# Mutating a minibinder against a CATRA-associated small protein

A proline, just past the end of a helix, marks where the binding site turns from a largely acidic helical surface into a loop bearing hydrophobic side chains. The target is a CATRA-Associated Small Protein domain-containing protein from Micromonosporaceae, and the binder is a 63-residue miniprotein.

Target sequence: MDLPGSWDYETVQDAVDVLQDLVLWEMSTQRWEHVAAILGRIDAALGARDADELRQAVAELEISGPVRILRIGGKTVTGVPQPVLDLRNTLVHKLTPERRNAPEDDRGRQQPR

Starting binder: QKYVLFYFLGEPFIVSEEGFKEMMKRFNRIKRLGLSPEQLKKLYEKRVDYLKEDQKDFLKLNQ

Here is the predicted structure of the unmutated complex.
């Protein structure tokens, strides 16, 4: 899936970066459920080609991660749950260059409506 | 272990050096997204709430 070429390179790069960061996060189950919902918003925005929603959802993800004050396990925090990791991997795959740069696509300028 | 005193929306927080650098990285990425001032305000208020949660876990561990 190609993204619109005129609106989103910084947003796509930020999305990839924060999706890579989140595999290191340790949070409560409730915060992970919130993150999962945000990943769903990103996926839906990509499918709808909705640049404003993508931008907002990526920003929401950016502020949702923990600040590392505490690195001790044994609390009510966990690393990334498998369902969130699955969503994250799907989104990284959708956003990676091997899908973006395929020259055999007939959308050379990549401006879908 | 070094900690940084950090003020955000008028409230003080104590974060690790690594946490402070991570927060600055996230804020710089958010600034590039072109959100309205009202959208940024709401995001930053949520970040304050998360920082308060993060601080509670730190204080609990040290007591």
């Amino acid at each position: 899936m190609d993204l619109p070429g005129s609106w989103d390179y910084e947003t796509v790069q930020d999305a990839v970066d924060v999706l890579q960061d989140l595999v290191l996060w340790e949070m409560s189950t409730q915060r992970w459920e919130h993150v999962a919902a945000i990943l769903g918003r990103i996926d839906a925005a990509l499918g709808a080609r909705d640049a404003d929603e993508l931008r907002q959802a990526v920003a929401e993800l950016e502020i949702s991660g923990p600040v590392r004050i505490l690195r001790i396990g044994g609390k009510t925090v966990t690393g990334v749950p498998q369902p969130v990791l699955d969503l994250r991997n799907t989104l990284v795959h959708k956003l990676t260059p091997e899908r973006r740069n395929a020259p055999e696509d007939d959308r050379g300028r990549q401006q879908p409506r | 272990q070094k900690y940084v005193l950090f003020y955000f929306l008028g409230e003080p927080f104590i974060v690790s050096e690594e946490g402070f650098k991570e927060m600055m990285k996230r804020f710089n990425r958010i600034k590039r997204l072109g959100l309205s001032p009202e959208q940024l305000k709401k995001l930053y208020e949520k970040r304050v709430d998360y920082l308060k949660e993060d601080q509670k876990d730190f204080l609990k561990l040290n007591q």

All structures and outcomes here are a model's predictions, not laboratory measurements. Each design mutates the parent, the best binder so far, and is compared with it. Target residues are marked as such; all others belong to the binder.

## 1. Arg26Asp

Arg26, in the first helix, hydrogen-bonds to the backbone of target Gly65 and Pro66. The Arg26Asp variant shows greatly reduced predicted binding. Aspartate only grazes target Glu62; it is probably too short to reach the loop, and it cannot donate the same hydrogen bonds.

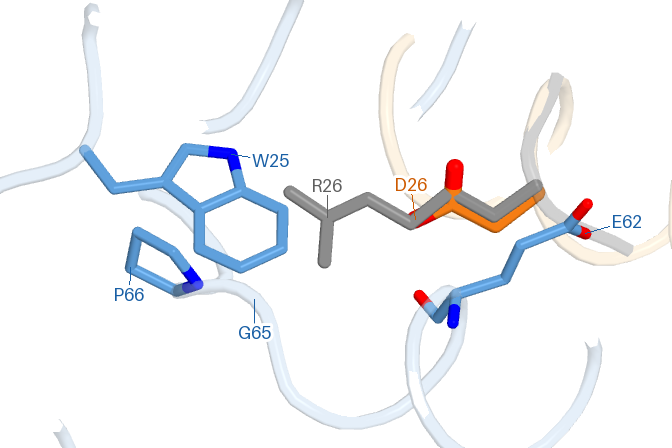
Arg26Asp (old side chain gray, new orange) with target Trp25, Glu62, Gly65 and Pro66 (blue). Each close-up shows one of several predicted models, with close polar atoms joined by dashes; only those that persist from model to model count as bonds in the text.

## 2. Ile30Ala

Ile30, one turn further along, rests against target Glu62. Ile30Ala gives a worse binder in the model. Alanine touches target Ala59 and Glu62, and neighbouring residues gain contacts, but a methyl group presumably fills the space less well.

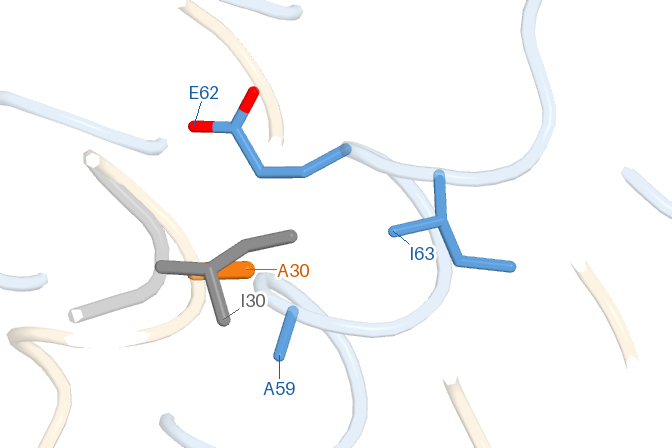
Ile30Ala with target Ala59, Glu62 and Ile63.

## 3. Arg26Leu

Leucine replaces the arginine that bonds to the target's loop backbone. With Arg26Leu, the binder is expected to bind worse. Leucine lies against target Glu62 and Ile63, but nonpolar contact apparently cannot make up for the lost hydrogen bonds.

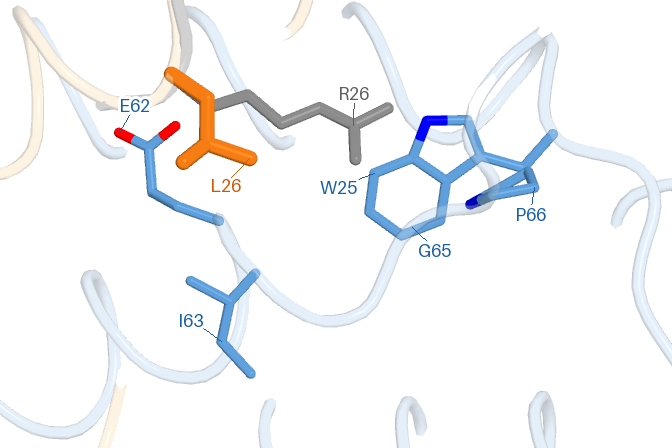
Arg26Leu with target Trp25, Glu62, Ile63, Gly65 and Pro66.

## 4. Leu43Asp/Lys46Arg/Glu53Tyr

In the second helix, Leu43 covers target Ala59, Glu60 and Ile63, while Lys46 and Glu53 form salt bridges with target Glu60 and Arg31, respectively. Together, the mutations sharply reduce predicted binding. No reliable pose emerges. A carboxylate on a hydrophobic patch beside a glutamate is a plausible cause, though not an isolated one.

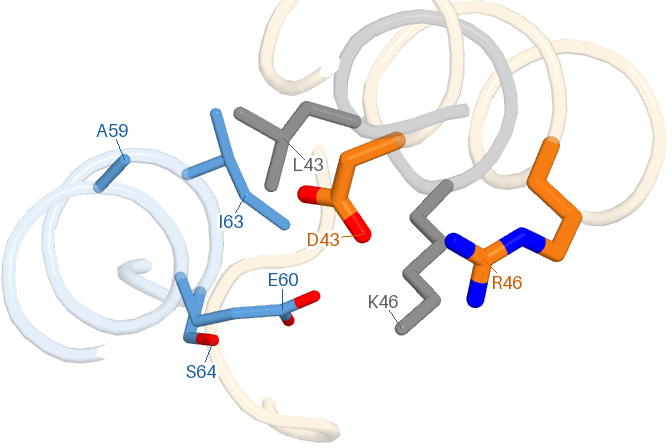
Leu43Asp and Lys46Arg, laid onto the parent's pose, with target Ala59, Glu60, Ile63 and Ser64.

## 5. Arg26Lys

This mutation keeps the charge of Arg26, which contacts target Gly65 and Pro66. In silico, Arg26Lys should lower affinity. Lysine bonds instead to the backbone of target Glu62, and Asp54 loses its hydrogen bond to target Val67. Arginine's branched group of donors seems to matter beyond its charge.

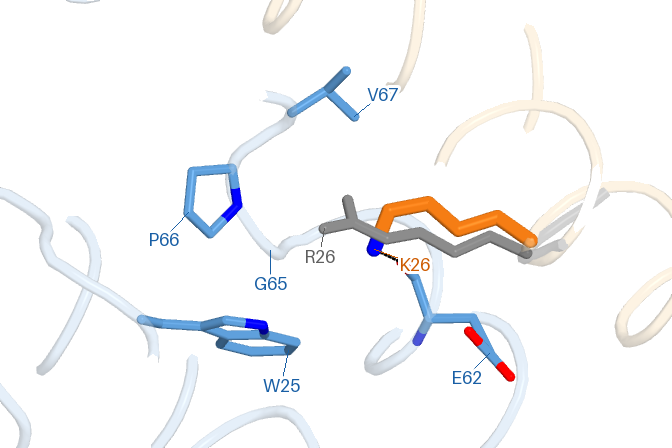
Arg26Lys with target Trp25, Glu62, Gly65, Pro66 and Val67.

## 6. Leu35Tyr/Leu43His/Asp57Tyr

Leu35, between the helices, touches target Arg55 and Gln56; Leu43 covers target Ala59, Glu60 and Ile63; Asp57 has no stable partner. Computed binding strength seems far lower than for the parent. The model cannot place this binder with confidence, perhaps because rigid rings fit poorly where leucines sat.

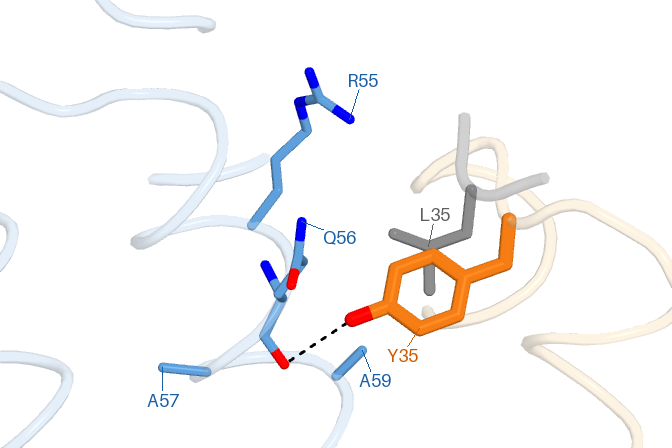
Leu35Tyr with target Arg55, Gln56, Ala57 and Ala59.

## 7. Arg32His/Asp54Ser/Leu61Phe

Arg32 pairs with target Asp14, Asp54 with target Arg31 and the Val67 backbone, and Leu61 touches target Leu70 and Ile72. The variant shows much weaker predicted binding. Its pose is uncertain; removing two salt bridges at once may contribute.

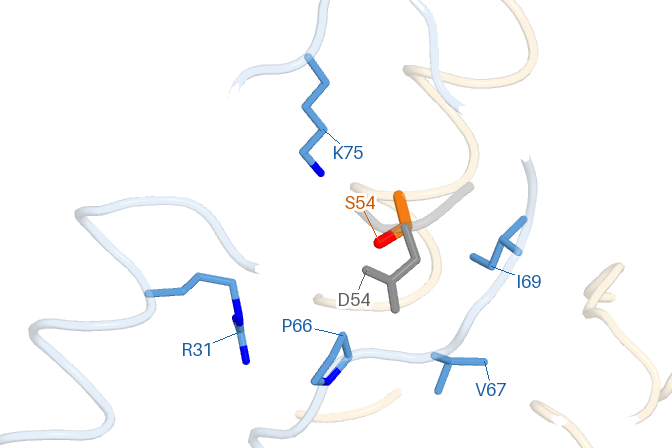
Asp54Ser with target Arg31, Pro66, Val67, Ile69 and Lys75.

## 8. Asp57Ala

Asp57, in the second helix, makes no lasting contact with the target. Asp57Ala brings essentially no change in predicted binding. Alanine finds no partner either, suggesting that the position contributes little. The parent is retained.

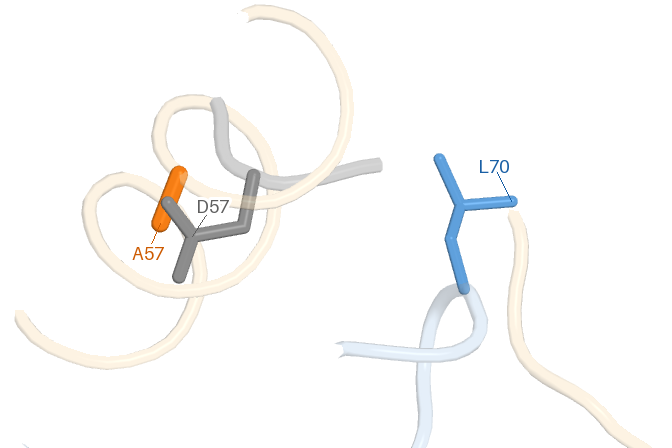
Asp57Ala with target Leu70.

## 9. Lys25Asn/Arg26Trp/Arg29Phe

Lys25 pairs with target Asp21, Arg26 bonds to the target's loop, and Arg29 bridges target Asp21 and Glu62. With all three replaced, the binder ends up binding far worse in the model. No dependable pose remains, plausibly because an acidic surface has lost three positive partners.

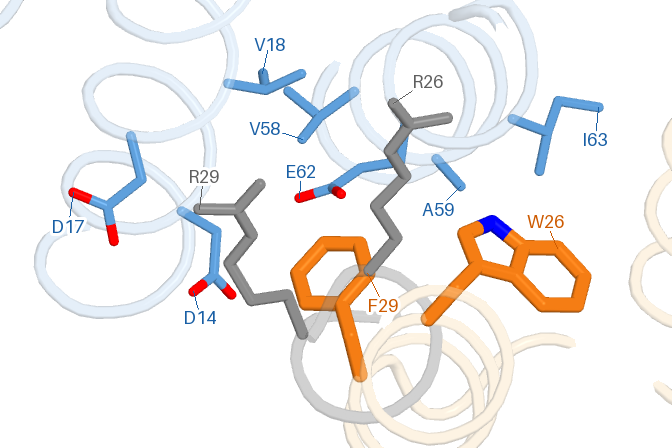
Arg29Phe and Arg26Trp with target Asp14, Asp17, Val18, Val58, Ala59, Glu62 and Ile63.

## 10. Val15Asn/Gly19Leu/Phe58Met

All three face the target's loop: Val15, on the second strand, touches Val67 and Ile69 there, Gly19 skims Val67 and Arg68, and Phe58 covers Ile69 and Leu70. The combination reduces predicted binding. Leu19 gains packing, but Asn15 disengages and Met58 shifts to target Ile72. Ser16 and Asp54 lose their hydrogen bonds to the loop backbone, suggesting a poorer overall fit.

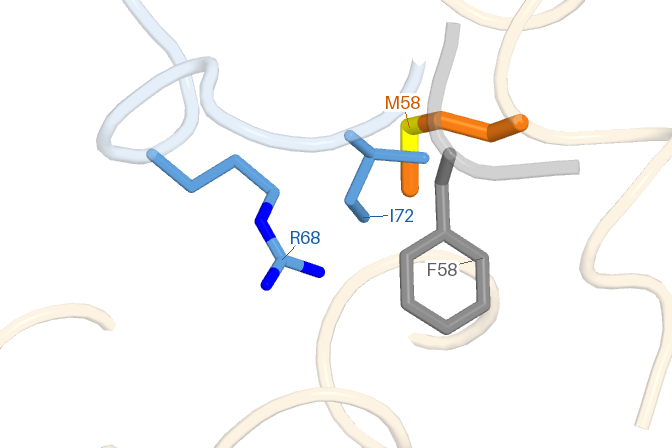
Phe58Met, with the parent laid onto the new pose, beside target Arg68 and Ile72.

## 11. Gly19Ser/Leu33Ile/Asp54Gly

Gly19 skims the target's loop, Leu33 sits against target Thr11, Asp14 and Ala59, and Asp54 engages target Arg31 and Val67. In silico, these mutations should greatly lower affinity. The placement is unreliable. Asp54 is again removed, and glycine may weaken its helix, but no single cause is established.

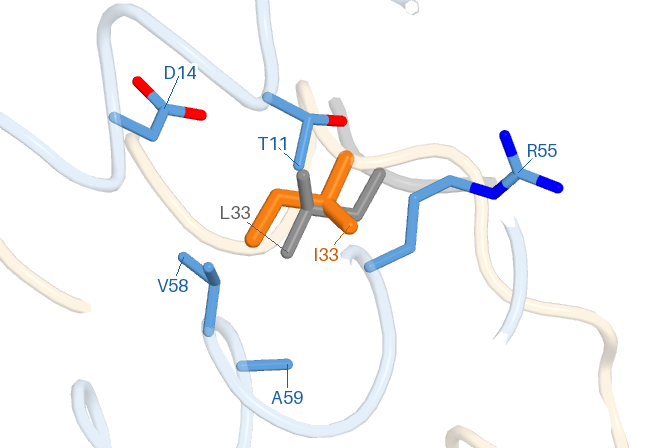
Leu33Ile with target Thr11, Asp14, Arg55, Val58 and Ala59.

## 12. Arg47Lys

Arg47, in the second helix, bonds to the backbone of target Ile63 and Gly65 and lies near target Arg31. Predicted binding strength for Arg47Lys is higher than for the parent. Lysine keeps the hydrogen bond and packing with Ile63 without approaching Arg31, so reduced repulsion may outweigh the lost Gly65 bond. This design becomes the parent.

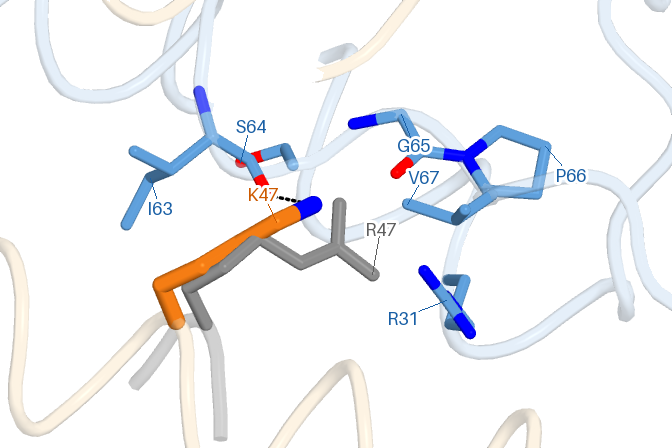
Arg47Lys with target Arg31, Ile63, Ser64, Gly65, Pro66 and Val67.

## 13. Leu33Met/Tyr50Ile/Lys60Met

Leu33 touches target Thr11, Asp14 and Ala59; Tyr50 now hydrogen-bonds to target His34 and covers target Ile63 and Ser64; Lys60 has no regular partner. The variant shows greatly reduced modelled binding. Met33 loses Thr11, Ile50 keeps only Ile63, and Lys25 and Arg26 give up their links to target Asp21 and Gly65. The cost probably spans both helices.

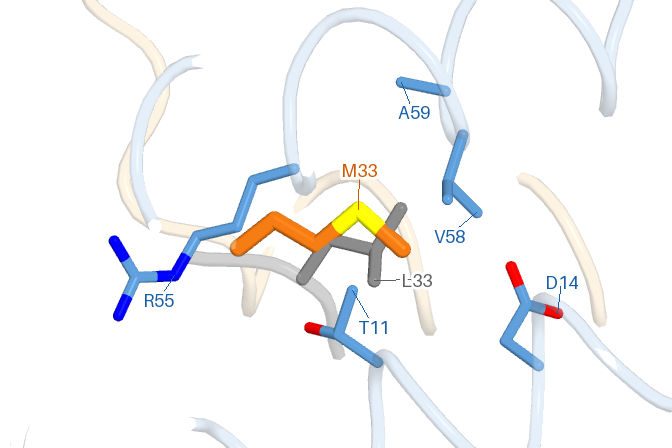
Leu33Met with target Thr11, Asp14, Arg55, Val58 and Ala59.

## 14. Val15Met/Tyr50Val/Leu59Tyr

Val15 touches target Val67 and Ile69, Tyr50 bonds to target His34, and Leu59 makes no consistent contact. The result is a worse predicted binder. Met15 retains only Val67, Val50 scarcely reaches the target, and Glu53 loses its salt bridge to target Arg31. Tyrosine's reach and hydroxyl may be missed, although neither replacement of it is tested alone.

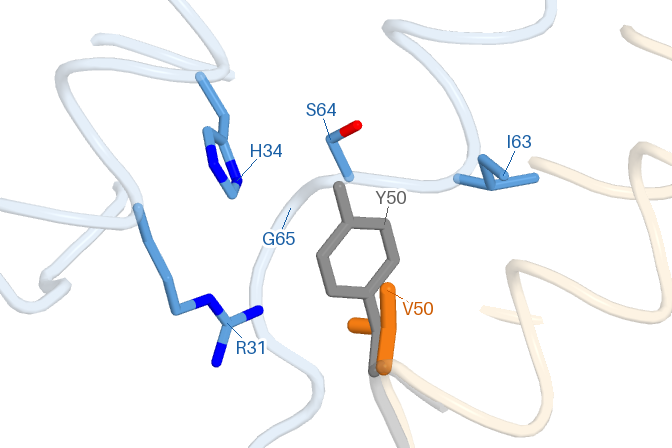
Tyr50Val with target Arg31, His34, Ile63, Ser64 and Gly65.

## 15. Lys46Phe

Lys46 lies along target Glu60 and Ile63 and forms a salt bridge with the former. With Lys46Phe, the binder is expected to bind far worse. No trustworthy pose is found; a bulky, uncharged ring probably leaves Glu60 without its partner.

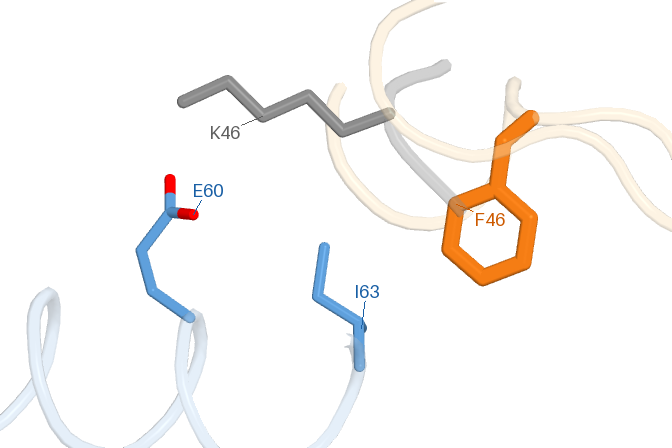
Lys46Phe, laid onto the parent's pose, with target Glu60 and Ile63.

## 16. Leu5Ala/Val15Thr/Phe27Met

Val15 rests on target Val67 and Ile69, whereas Leu5 (first strand) and Phe27 (first helix) have no steady target contacts. Together, the mutations boost predicted binding. Thr15 only brushes the loop, Ser16 loses its bond to target Arg68, and Ala5 and Met27 gain no partners. The contacts do not explain the improvement, which might arise within the binder's fold. All three mutations are carried forward.

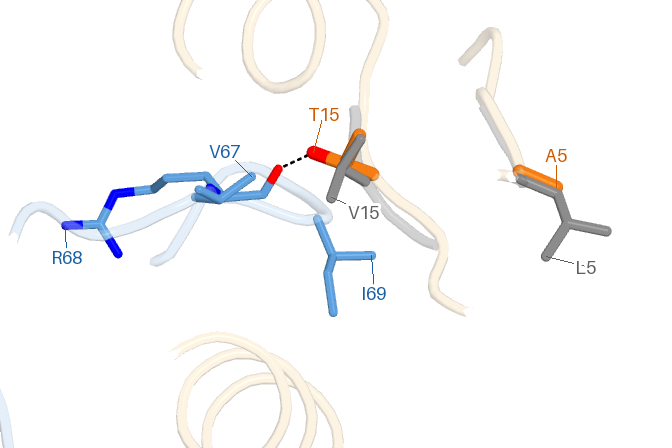
Val15Thr and Leu5Ala with target Val67, Arg68 and Ile69.

## 17. Glu22Met

Glu22, in the first helix, sits close to the like-charged target Asp21. In silico, Glu22Met should lower affinity. Methionine hardly touches Asp21, and Arg29 gains a salt bridge with target Asp17. Both changes look harmless or helpful, leaving the result unexplained.

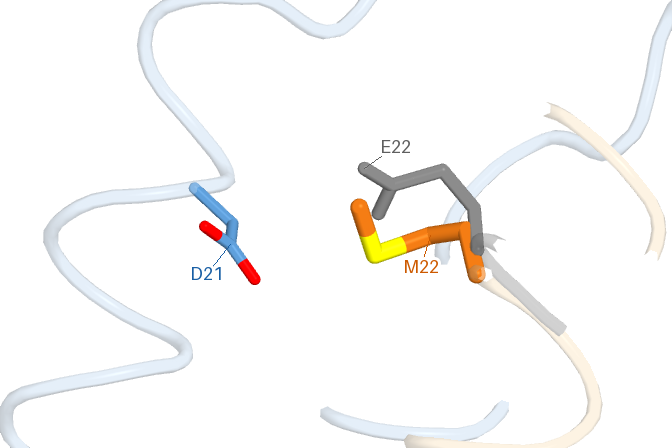
Glu22Met with target Asp21.

## 18. Thr15Ile/Arg26Asp/Leu61Glu

Thr15 brushes the target's loop, Arg26 bonds to its backbone, and Leu61 touches target Ile72. Computed binding strength seems far below the parent's. Ile15 packs against target Val67 and Ile69, but Asp26 and Glu61 make only glancing contacts, and Met23 leaves Val67. The two new carboxylates probably suit their surroundings poorly.

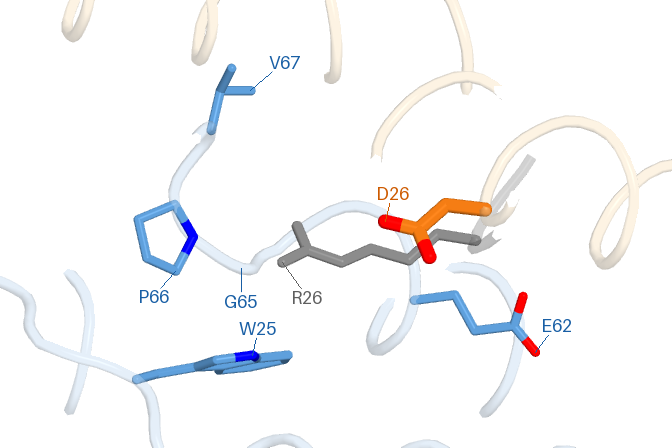
Arg26Asp with target Trp25, Glu62, Gly65, Pro66 and Val67.

## 19. Arg26Asp

Here Arg26 alone is replaced, in a parent where it touches target Glu62 and bonds to target Gly65 and Pro66. The variant shows reduced predicted binding. Aspartate loses both hydrogen bonds and sits near target Asp21 and Glu62, likely adding repulsion. The drop is milder than in design 18, suggesting that the other mutations there add to the cost.

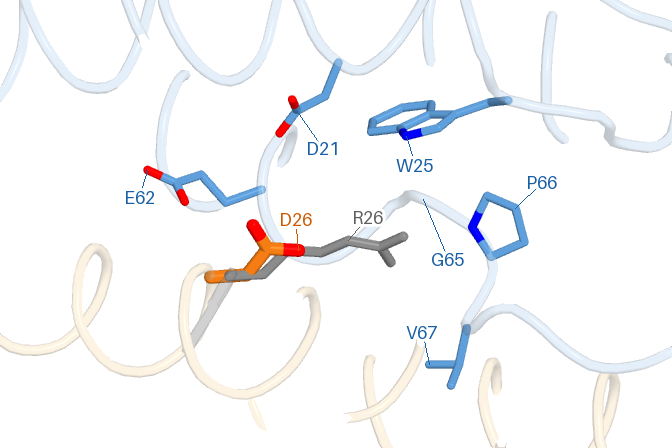
Arg26Asp with target Asp21, Trp25, Glu62, Gly65, Pro66 and Val67.

## What the target asks of a binder

The best binder is design 16, carrying Leu5Ala/Val15Thr/Phe27Met/Arg47Lys. Its interface is confidently modelled, and it is predicted to bind far better than the starting design.

Final binder: QKYVAFYFLGEPFITSEEGFKEMMKRMNRIKRLGLSPEQLKKLYEKKVDYLKEDQKDFLKLNQ

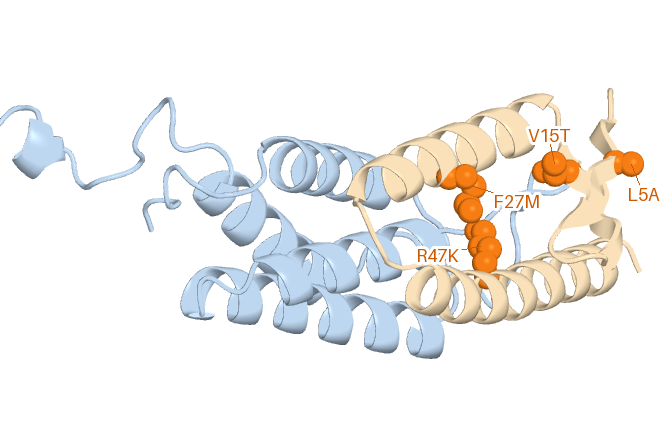
The final complex, with the target pale blue, the binder pale orange and side chains that differ from the start as orange spheres.

Single mutations give the firmest guidance. The predictions favor arginine at position 26 to bond to the backbone of target Gly65 and Pro66, isoleucine over alanine at 30, and lysine at 46 opposite target Glu60. At 47 they favor lysine over arginine, apparently because it avoids target Arg31.

Combined mutations and the final pose suggest the rest. The predictions favor positive Lys25 and Arg29 facing target Asp21, acidic Glu53 and Asp54 facing target Arg31, and Tyr50 reaching target His34. Leu33, Leu35 and Leu43 cover the helical surface, while Met23, Leu51, Phe58 and Leu61 meet the loop's hydrophobic side chains.

They disfavor acid at 26, phenylalanine at 46 and, less certainly, charge or rings in place of the interface leucines. Position 57 tolerates alanine, but replacing Glu22 with methionine is unfavorable, so an apparent charge clash does not by itself justify a mutation.